# Side-chain swaps in a nanobody against a DUF402 protein

The target is a DUF402 domain-containing protein from Thermoactinomycetaceae: MSVRAGDIIQIESRKHSGVFHRSWERSIVLNCTDQSLLVANRDVGVTEADGRKWVSKGLALCQFHRNEWFNTILLFSSDGFYRFYCNIAAPFIIENQRLIYTDYDLDLLVEADGSYRWLDQDEFEKNRRLYRYPPHIVTNVMAGVEKLEFNVKNQKDPFNTEFVTNGYHLYLSREHQLMG

The binder starts as this nanobody, numbered sequentially along its chain: EVQLVESGGGLVQPGGSLRLSCAASGRTFSYNSMAWYRQAPGKGRELVAGITPAFIEMMADSVKGRFTISRDNAKNTLYLQMNSLRPEDTAVYYCAARVGSSDPHTLLNPGALDYWGQGTLVTVSS

Predicted starting complex, target first:
């Protein structure tokens, strides 16, 4: 299964057990390489595991990796880009125009100036016990944490102005396709 | 412990604007997920808007395009800018918080919110 730039997809997160966690109704693929996928959504409808719905206001550019244990959301307001929100998560798969990944609880908030902090550490410890994460999952989660921190500290993509600017321009070139 | 105090409610004409503020006390405001809920007479509480520590903004469909949520971590204050007000926006508006969670789902369940303000009345009437 493959996707290409311009495709409209749904994004779905799951918990370790395979149970549905959250979905984003409509995103457009901006860029697709052998290693990563960049998508965009704006004012996207979100559905929770219990069926409750809400709207995520604003533009988000989301980078997913085929072999890394995180994904990164670039958050934009009316005043432009303002921060990154990163999820520790298994590499995605594609199924019938749906991007699917398993969420592993930990989140990293990265400010535009490069400072960062971890969120939801208690949630990881809780779910590790609840779902009995096997050692190879814990190993991959910890490797993802280390790689993500390295990328932030060294301004590797997407944590630099050039990536953010180029991603936003890609979004603008496809904005009308997302609305339709 | 967190205490939440809303202000800015009042009477406004249809089409008008109002800005609600919620002053929060406590040490961990920047780690709190925050929400505005409202309750019209005879109805249950409903989410109006929420904002996570990562500044993911949640909006109810009924207010998107008209309301804006924001937070100022330096001032420990949550805001709701309400534009293009309609009579059906008439309600008591509550500020609420969940400590230590960045999961947006928490804000959708009023039973999962740890702290609530006393509410501020907004009346939209000609």
């Amino acid at each position: 299964m493959s996707v290409r730039a311009g495709d409209i997809i749904q994004i779905e997160s799951r918990k370790h057990s395979g149970v549905f966690h959250r979905s984003w109704e409509r995103s457009i693929v901006l860029n697709c390489t052998d290693q990563s996928l960049l998508v965009a959504n704006r004012d996207v409808g979100v559905t929770e595991a219990d069926g409750r719905k809400w709207v995520s206001k604003g533009l988000a550019l989301c980078q997913f990796h085929r072999n890394e244990w995180f994904n990164t959301i670039l958050l934009f307001s009316s005043d432009g880009f303002y921060r990154f929100y990163c999820n520790i998560a298994a590499p995605f798969i594609i199924e019938n125009q749906r991007l699917i990944y398993t969420d592993y609880d930990l989140d990293l908030l990265v400010e535009a100036d490069g400072s960062y902090r971890w969120l939801d550490q208690d949630e990881f410890e809780k779910n590790r016990r609840l779902y009995r994460y096997p050692p190879h999952i814990v190993t991959n989660v910890m490797a993802g944490v280390e790689k993500l921190e390295f990328n932030v500290k060294n301004q590797k993509d997407p944590f630099n102005t050039e990536f953010v600017t180029n991603g936003y321009h890609l979004y603008l070139s496809r904005e009308h396709q997302l609305m339709g | 412990e967190v205490q939440l105090v809303e202000s800015g409610g009042g009477l406004v004409q249809p089409g008008g604007s109002l800005r609600l503020s919620c002053a929060a006390s406590g040490r961990t405001f920047s780690y709190n997920s925050m929400a505005w809920y409202r309750q019209a007479p005879g109805k249950g509480r409903e989410l109006v808007a929420g904002i996570t520590p990562a500044f993911i903004e949640m909006m109810a469909d009924s207010v998107k395009g008209r309301f804006t949520i924001s937070r100022d971590n330096a001032k420990n204050t949550l805001y709701l800018q309400m534009n293009s007000l309609r009579p059906e926006d008439t309600a008591v508006y509550y500020c609420a918080a969940r400590v230590g969670s960045s999961d947006p789902h928490t804000l959708l369940n009023p039973g999962a919110l740890d702290y609530w303000g006393q509410g501020t009345l907004v009346t939209v009437s000609s």

Every structure and every effect described here comes from computational prediction, and none has been measured.

1. Binder S30, in CDR1, only grazes target R117, while binder D103, in CDR3, forms a salt bridge with target R22 and lies near the like charge of target E48. Is it true that S30R+D103G binds more poorly than the starting design? Yes, it is predicted to. The variant has no reliable placement on the target, so there are no new contacts to read. Either the missing salt bridge or a new positive charge beside R117 could be responsible. The start remains the working design.

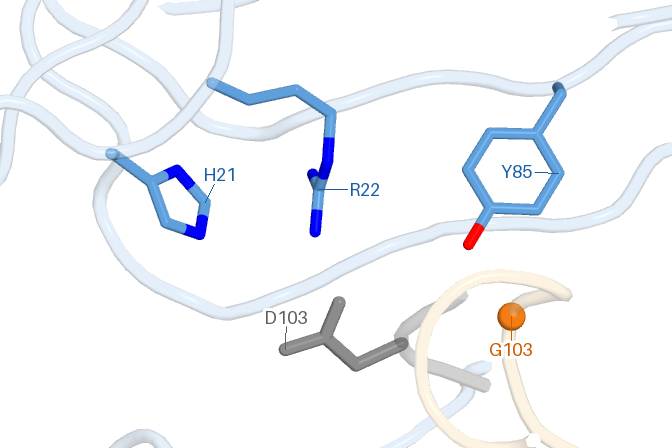
D103G is shown near target H21, R22 and Y85, with the old side chain in gray, the new one in orange and target residues in blue. In every panel, a dashed line is a polar contact in that particular model; the text counts only contacts that most of the models share.

2. Now take D103G alone, which removes the carboxylate facing target R22. Is that good or bad for binding? Bad, by prediction, and again the binding geometry is uncertain. This swap is enough to do harm without S30R. The salt bridge probably outweighs any repulsion from target E48, though glycine may also loosen the loop.

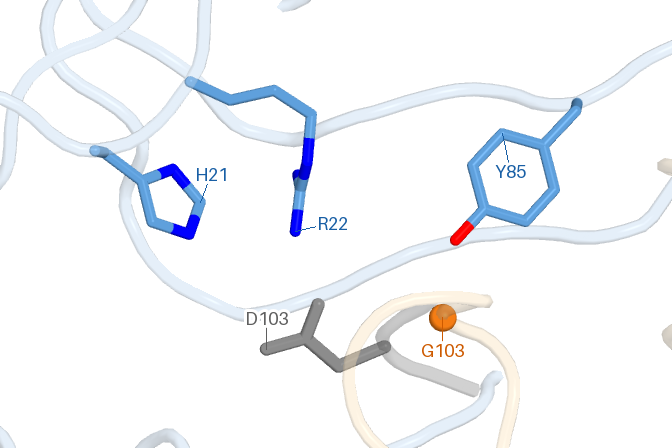
D103G is shown with target H21, R22 and Y85.

3. Binder M59, in CDR2, hydrogen bonds backbone to backbone with V55 on a target strand. Does M59Y favour or disfavour binding? It disfavours binding in the model, and no trustworthy complex emerges. Tyrosine has the same backbone groups as methionine, so that bond does not explain the result. Perhaps a rigid ring fits less easily beside the strand than a flexible chain.

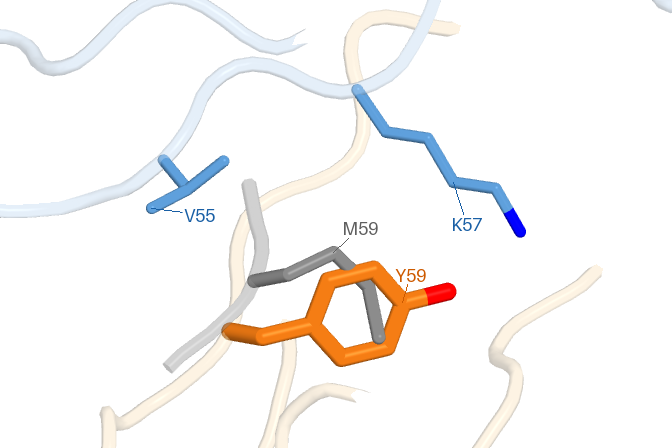
M59Y is shown beside target V55 and K57.

4. Next door, binder M58 rests against target W54. In which direction does M58V push predicted binding? Downward. Where the variant would sit is unclear, but valine is shorter and branches close to the backbone, so it plausibly cannot cover the broad tryptophan ring as methionine does. Being hydrophobic does not seem to be enough here.

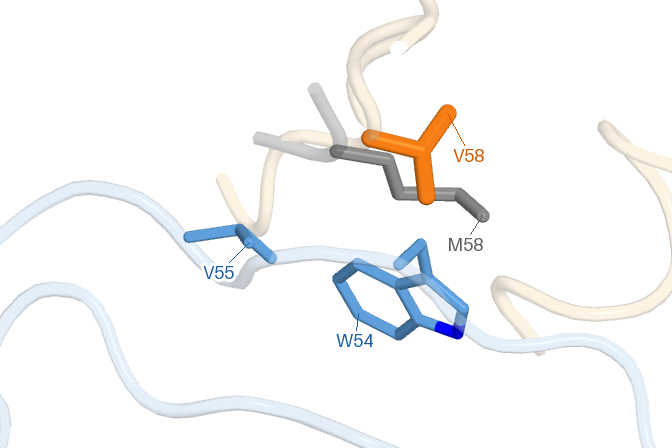
M58V is shown with target W54 and V55.

5. Binder A54, in CDR2, lies against target Y85, and binder S102, in CDR3, hydrogen bonds to target D120. How does A54L+S102D alter recognition of the target? Recognition is predicted to worsen, leaving no dependable pose. Leucine may crowd a space that suits alanine, and aspartate would bring a negative charge up to D120. With both swaps made together, we cannot apportion the blame.

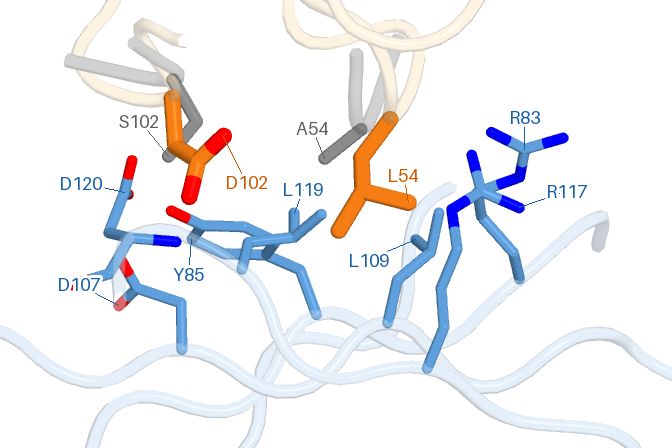
A54L+S102D is laid onto the earlier design's pose, among target residues including R83, Y85, D107 and D120.

6. Binder E57 and M59, both in CDR2, pair their backbones with those of target K57 and V55, respectively. Suppose a colleague expects E57N+M59Y to bind more poorly than the working design: does the prediction agree? Yes, it does, and it leaves the contacts unresolved. Since M59Y is already unfavourable alone, this tells us little about asparagine at position 57. The working design is still the start.

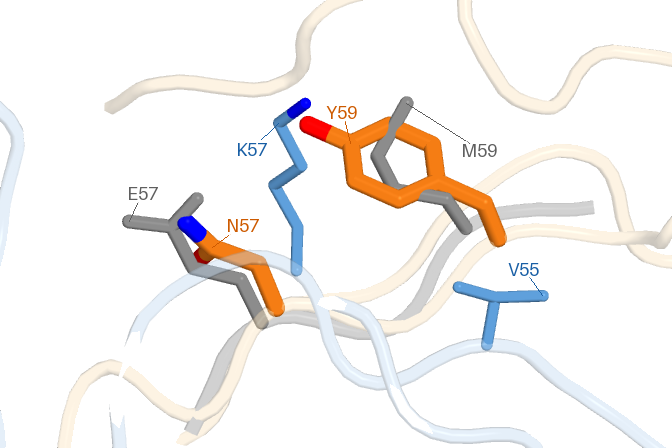
E57N+M59Y is shown alongside target V55 and K57.

7. Binder S101, in CDR3, has no consistent contact with the target. Is S101R good or bad for binding? Good, according to the prediction. The arginine forms a salt bridge with D122 on a target helix, while binder H105 stops leaning on target D50. A long, positive side chain apparently reaches an acidic patch that serine leaves unused. S101R is carried into the working design.

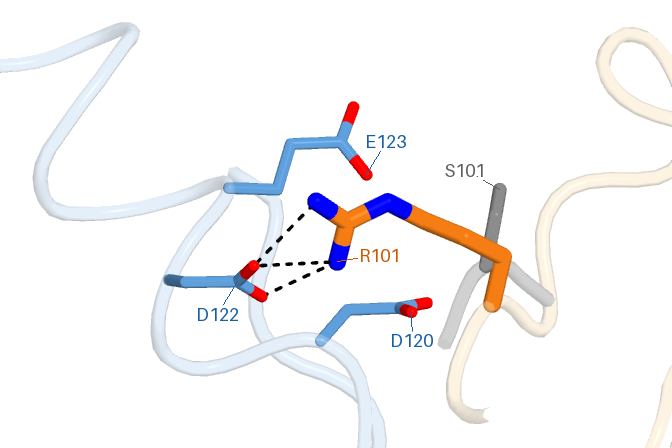
S101R is shown with target D120, D122 and E123.

8. Binder P104, also in CDR3, sits against target W54. Would you say P104L favours or disfavours binding? It strongly disfavours predicted binding, and the variant cannot be placed with any confidence. Proline offers a compact ring that suits an aromatic face, and it restrains the backbone. Leucine keeps the nonpolar character but probably sacrifices both the fit and the shape of the loop.

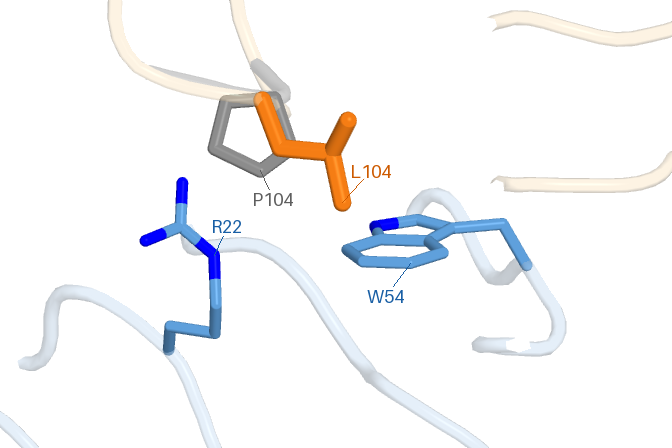
P104L is laid onto the earlier design's pose, near target R22 and W54.

9. Binder P53, in CDR2, makes a backbone hydrogen bond to target R83. Binder L108, in CDR3, touches target E48, R52 and W54, and its backbone bonds to R52. In which direction does P53L+L108T push binding? Sharply upward, in the prediction. L53 keeps the bond to R83 and adds contact with target Y85 and L119, while T108 hydrogen bonds to R52 and stays against W54. The whole pose shifts: the backbone of binder S30 now bonds to target R83, binder Y31 meets target L109, and binder F55 takes over from E57 in pairing with the backbone of target K57. Packing is lost between binder F55 and target R83, and between binder I56 and target Y85. Better coverage of a nonpolar patch by leucine is a plausible reason for the gain, but neither swap is tested alone. Both join the working design.

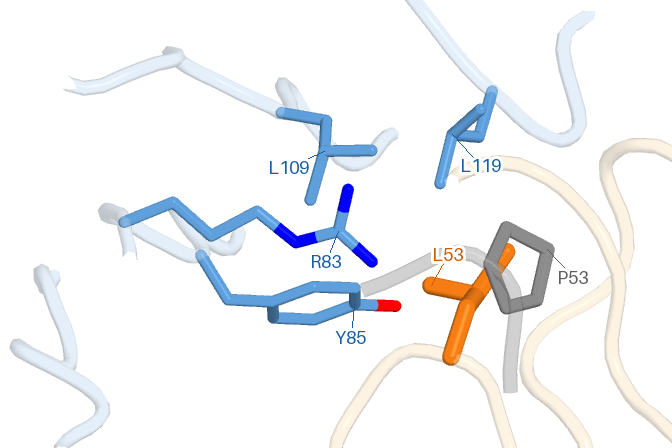
P53L is shown with target R83, Y85, L109 and L119.

10. Binder N109, in CDR3, has no regular partner on the target. How does N109D alter recognition? Predicted recognition is essentially unchanged. The aspartate finds no partner either, which probably explains why the added charge matters so little. Binder H105 picks up contact with target E48 and a hydrogen bond to target D50, without evident benefit. The working design keeps N109.

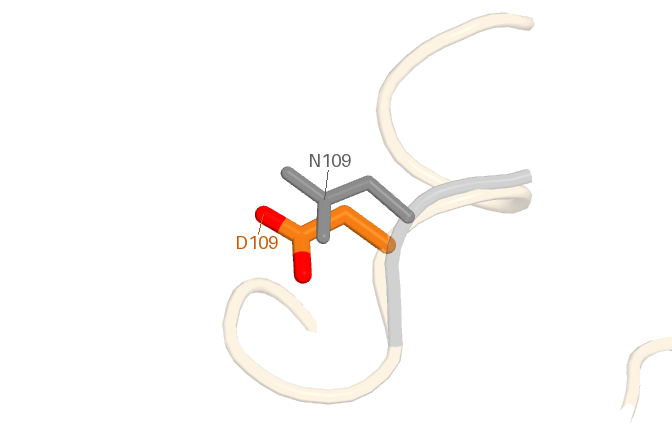
N109D is shown with no target residue close enough to be drawn.

11. Binder F55, in CDR2, lays its ring against target L75, S77 and Y82 and pairs its backbone with that of target K57. Is it true that F55G binds more poorly than the working design? No, it is predicted to bind more strongly. The pose shifts, and the backbone of G55 bonds to target Y82. Binder A54 gains a backbone bond to target R83, and binder E57 and M59 pair with target K57 and V55. In exchange, binder S30 loses target R83, binder Y31 loses target L109, and binder L53 loses target Y85. Small, flexible glycine may let CDR2 turn so that its backbone lines up with the target's, which seems to be worth more than the ring's contacts. F55G enters the working design.

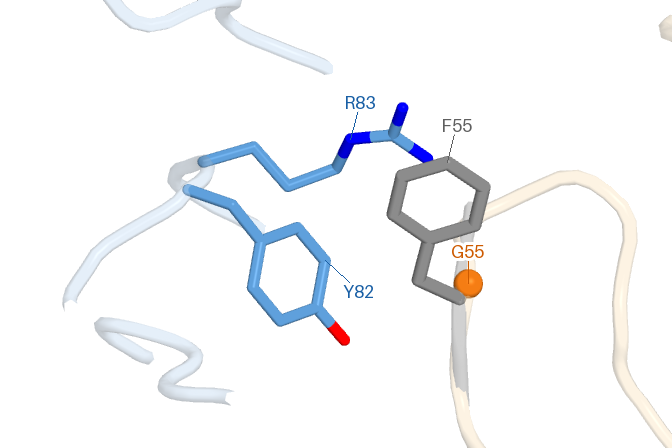
F55G is shown near target Y82 and R83, with the old binder laid onto the new pose.

12. Binder L53 now touches target L119 and bonds through its backbone to target R83. Is L53F good or bad for binding? Very bad, as computed. The ring contacts target L109, R117 and L119, but the bond to R83 is gone. Binder R101 gains a salt bridge with target E123 and binder D103 is no longer close to target E48, yet these changes do not compensate. The larger side chain probably displaces the CDR2 backbone, so leucine stays.

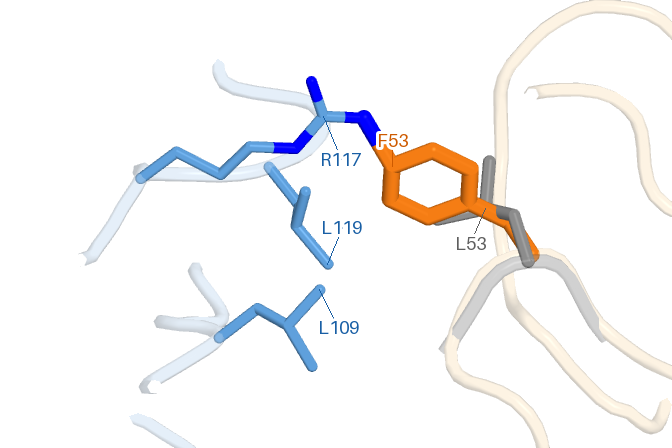
L53F is shown with target L109, R117 and L119.

13. Binder E57 holds target K57 through a hydrogen bond between their backbones. Does E57G favour or disfavour binding? It is predicted to disfavour binding heavily, with no well-defined pose. Glycine could in principle make the same bond, so the contact alone gives no explanation. Its flexibility may unsettle a stretch that needs to lie extended, even though glycine is welcome just two positions away.

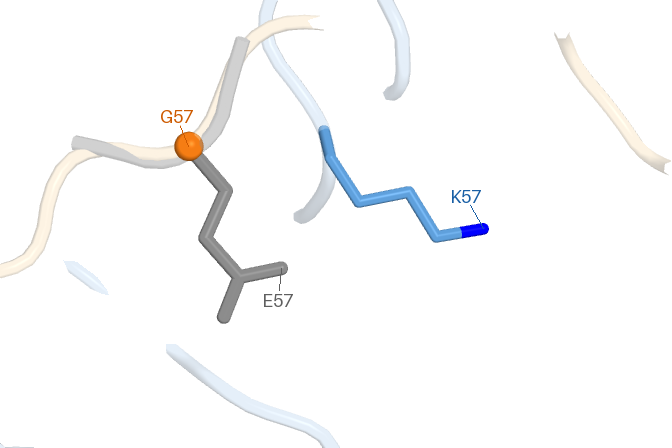
E57G is laid onto the earlier design's pose, beside target K57.

14. Binder A54 has its methyl group against target Y85 and its backbone bonded to target R83. In which direction does A54S push predicted binding? Steeply downward. Serine keeps the same contacts, so they do not account for the loss. One possibility is that its hydroxyl sheds water to enter a snug, largely nonpolar space and gets too little in return.

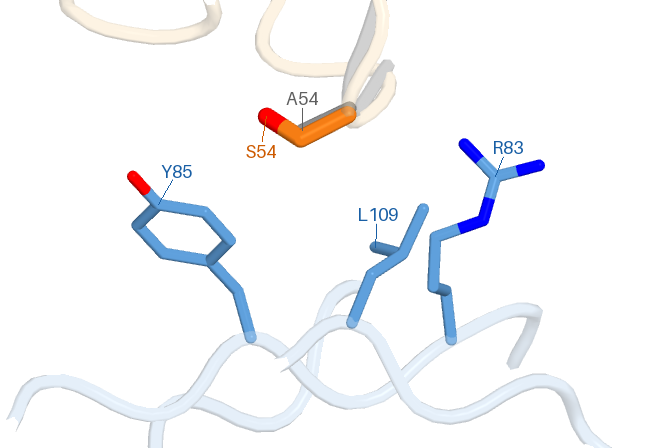
A54S is shown with target R83, Y85 and L109.

15. Stay with that alanine, next to target Y85 and R83. How does A54W alter the way the binder recognises the target? Modelled recognition worsens greatly, and no credible arrangement of the complex remains. Tryptophan is probably too large for the site. Together with serine, and less directly with leucine in variant 5, it suggests that this position needs to be both small and nonpolar.

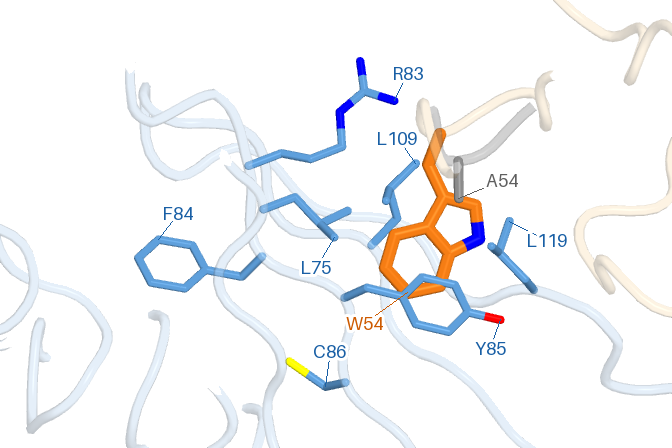
A54W is laid onto the earlier design's pose, among target residues including L75, R83, Y85 and L109.

16. Binder M59 pairs with the backbone of target V55, and binder D103 forms its salt bridge to target R22, near target E48. Would a colleague be justified in expecting M59V+D103M to bind more poorly than the working design? Yes, predicted binding is much weaker. V59 keeps the backbone bond and adds contact with target V55 and K57, while M103 settles against target Y85 with no salt bridge. Losing that charge pair would fit the result for D103G, but a cost from valine cannot be excluded.

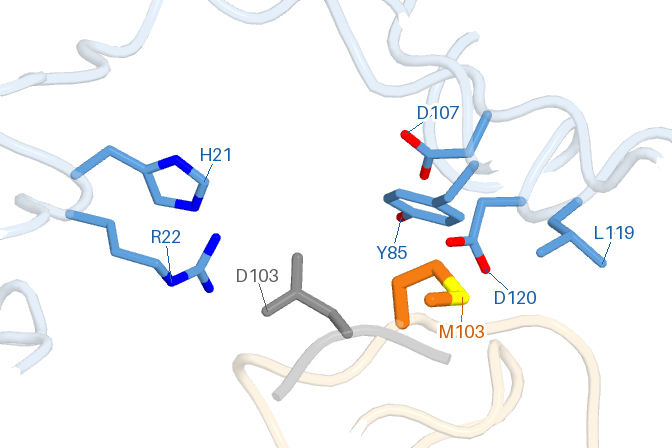
D103M is shown among target residues including H21, R22, Y85 and D120.

17. Binder S102 hydrogen bonds to target Y85 and D120 in the working design. Is S102I good or bad for binding? Very bad, the prediction says, and the variant's position on the target is left in doubt. Isoleucine adds bulk and has no hydroxyl to offer these polar partners. A need for a small hydrogen bond donor would explain this, and would also fit S102D in variant 5.

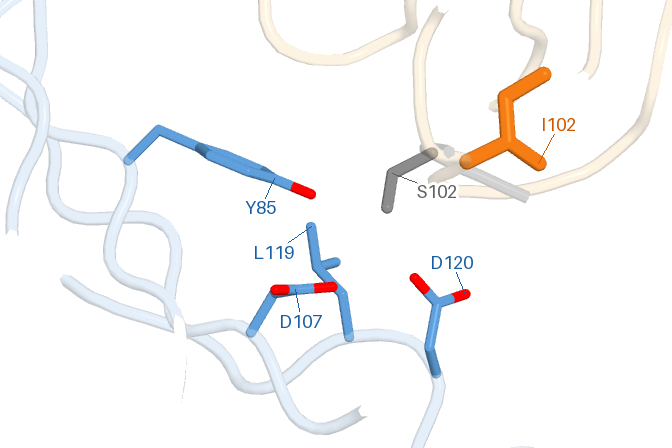
S102I is laid onto the earlier design's pose, near target Y85, D107, L119 and D120.

18. Binder P104 now nestles against target R22 and W54. Does P104E favour or disfavour binding? It disfavours computed binding by a wide margin. The glutamate forms a salt bridge with target K15, but it also touches target E123 and lies near the target's own acidic D103 and D105. Binder T106 gains contact with target E48, while the binder's D103 leaves E48 and loses its salt bridge to target R22. Repulsion may contribute, but since uncharged leucine also fares badly here, the shared cause is probably the loss of proline's shape and stiffness. The working design keeps P104.

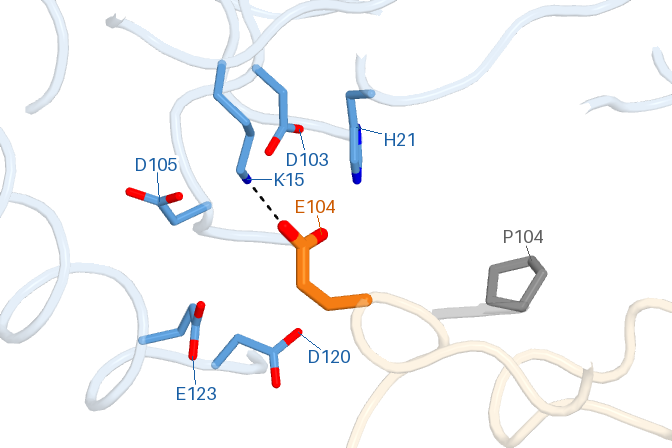
P104E is shown near target residues including K15, D103, D105 and E123, with the old binder laid onto the new pose.

The best design overall is variant 11, which carries P53L+F55G+S101R+L108T and is predicted to bind far better than the start: EVQLVESGGGLVQPGGSLRLSCAASGRTFSYNSMAWYRQAPGKGRELVAGITLAGIEMMADSVKGRFTISRDNAKNTLYLQMNSLRPEDTAVYYCAARVGRSDPHTLTNPGALDYWGQGTLVTVSS

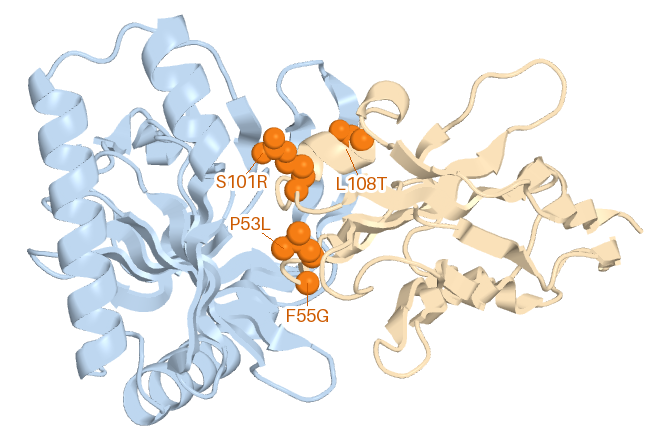
The whole final complex is shown with the target in pale blue, the binder in pale orange and the side chains that differ from the start as orange spheres.

What, then, does this target want from a binder? The predictions favour a CDR2 that fits closely through its backbone, with binder positions 53 and 54 bonding to target R83, 55 to target Y82, and 57 and 59 to target K57 and V55. The preferred residues are alanine at 54, glycine at 55, glutamate rather than glycine at 57, and methionine at 58 and 59. Leucine at 53, against target L119, does much better than phenylalanine, though its advantage over proline is seen only together with threonine at 108.

Target W54 is a hub for nonpolar contact, gathering binder I56, M58, P104 and T108. In CDR3, the predictions favour arginine at 101 for target D120 and D122, serine at 102 for target Y85 and D120, aspartate at 103 for target R22, and proline at 104. Binder Y31 on target R117 and binder K64 on target V55 complete the interface, though they, like I56, are untested.

The predictions argue against bulk or polarity at binder position 54, aromatic rings at 53, 55 and 59, a short branched chain at 58, and giving up the serine, aspartate or proline at 102 to 104. They favour extra side-chain contact where it leaves the CDR2 backbone bonds and the CDR3 salt bridges in place.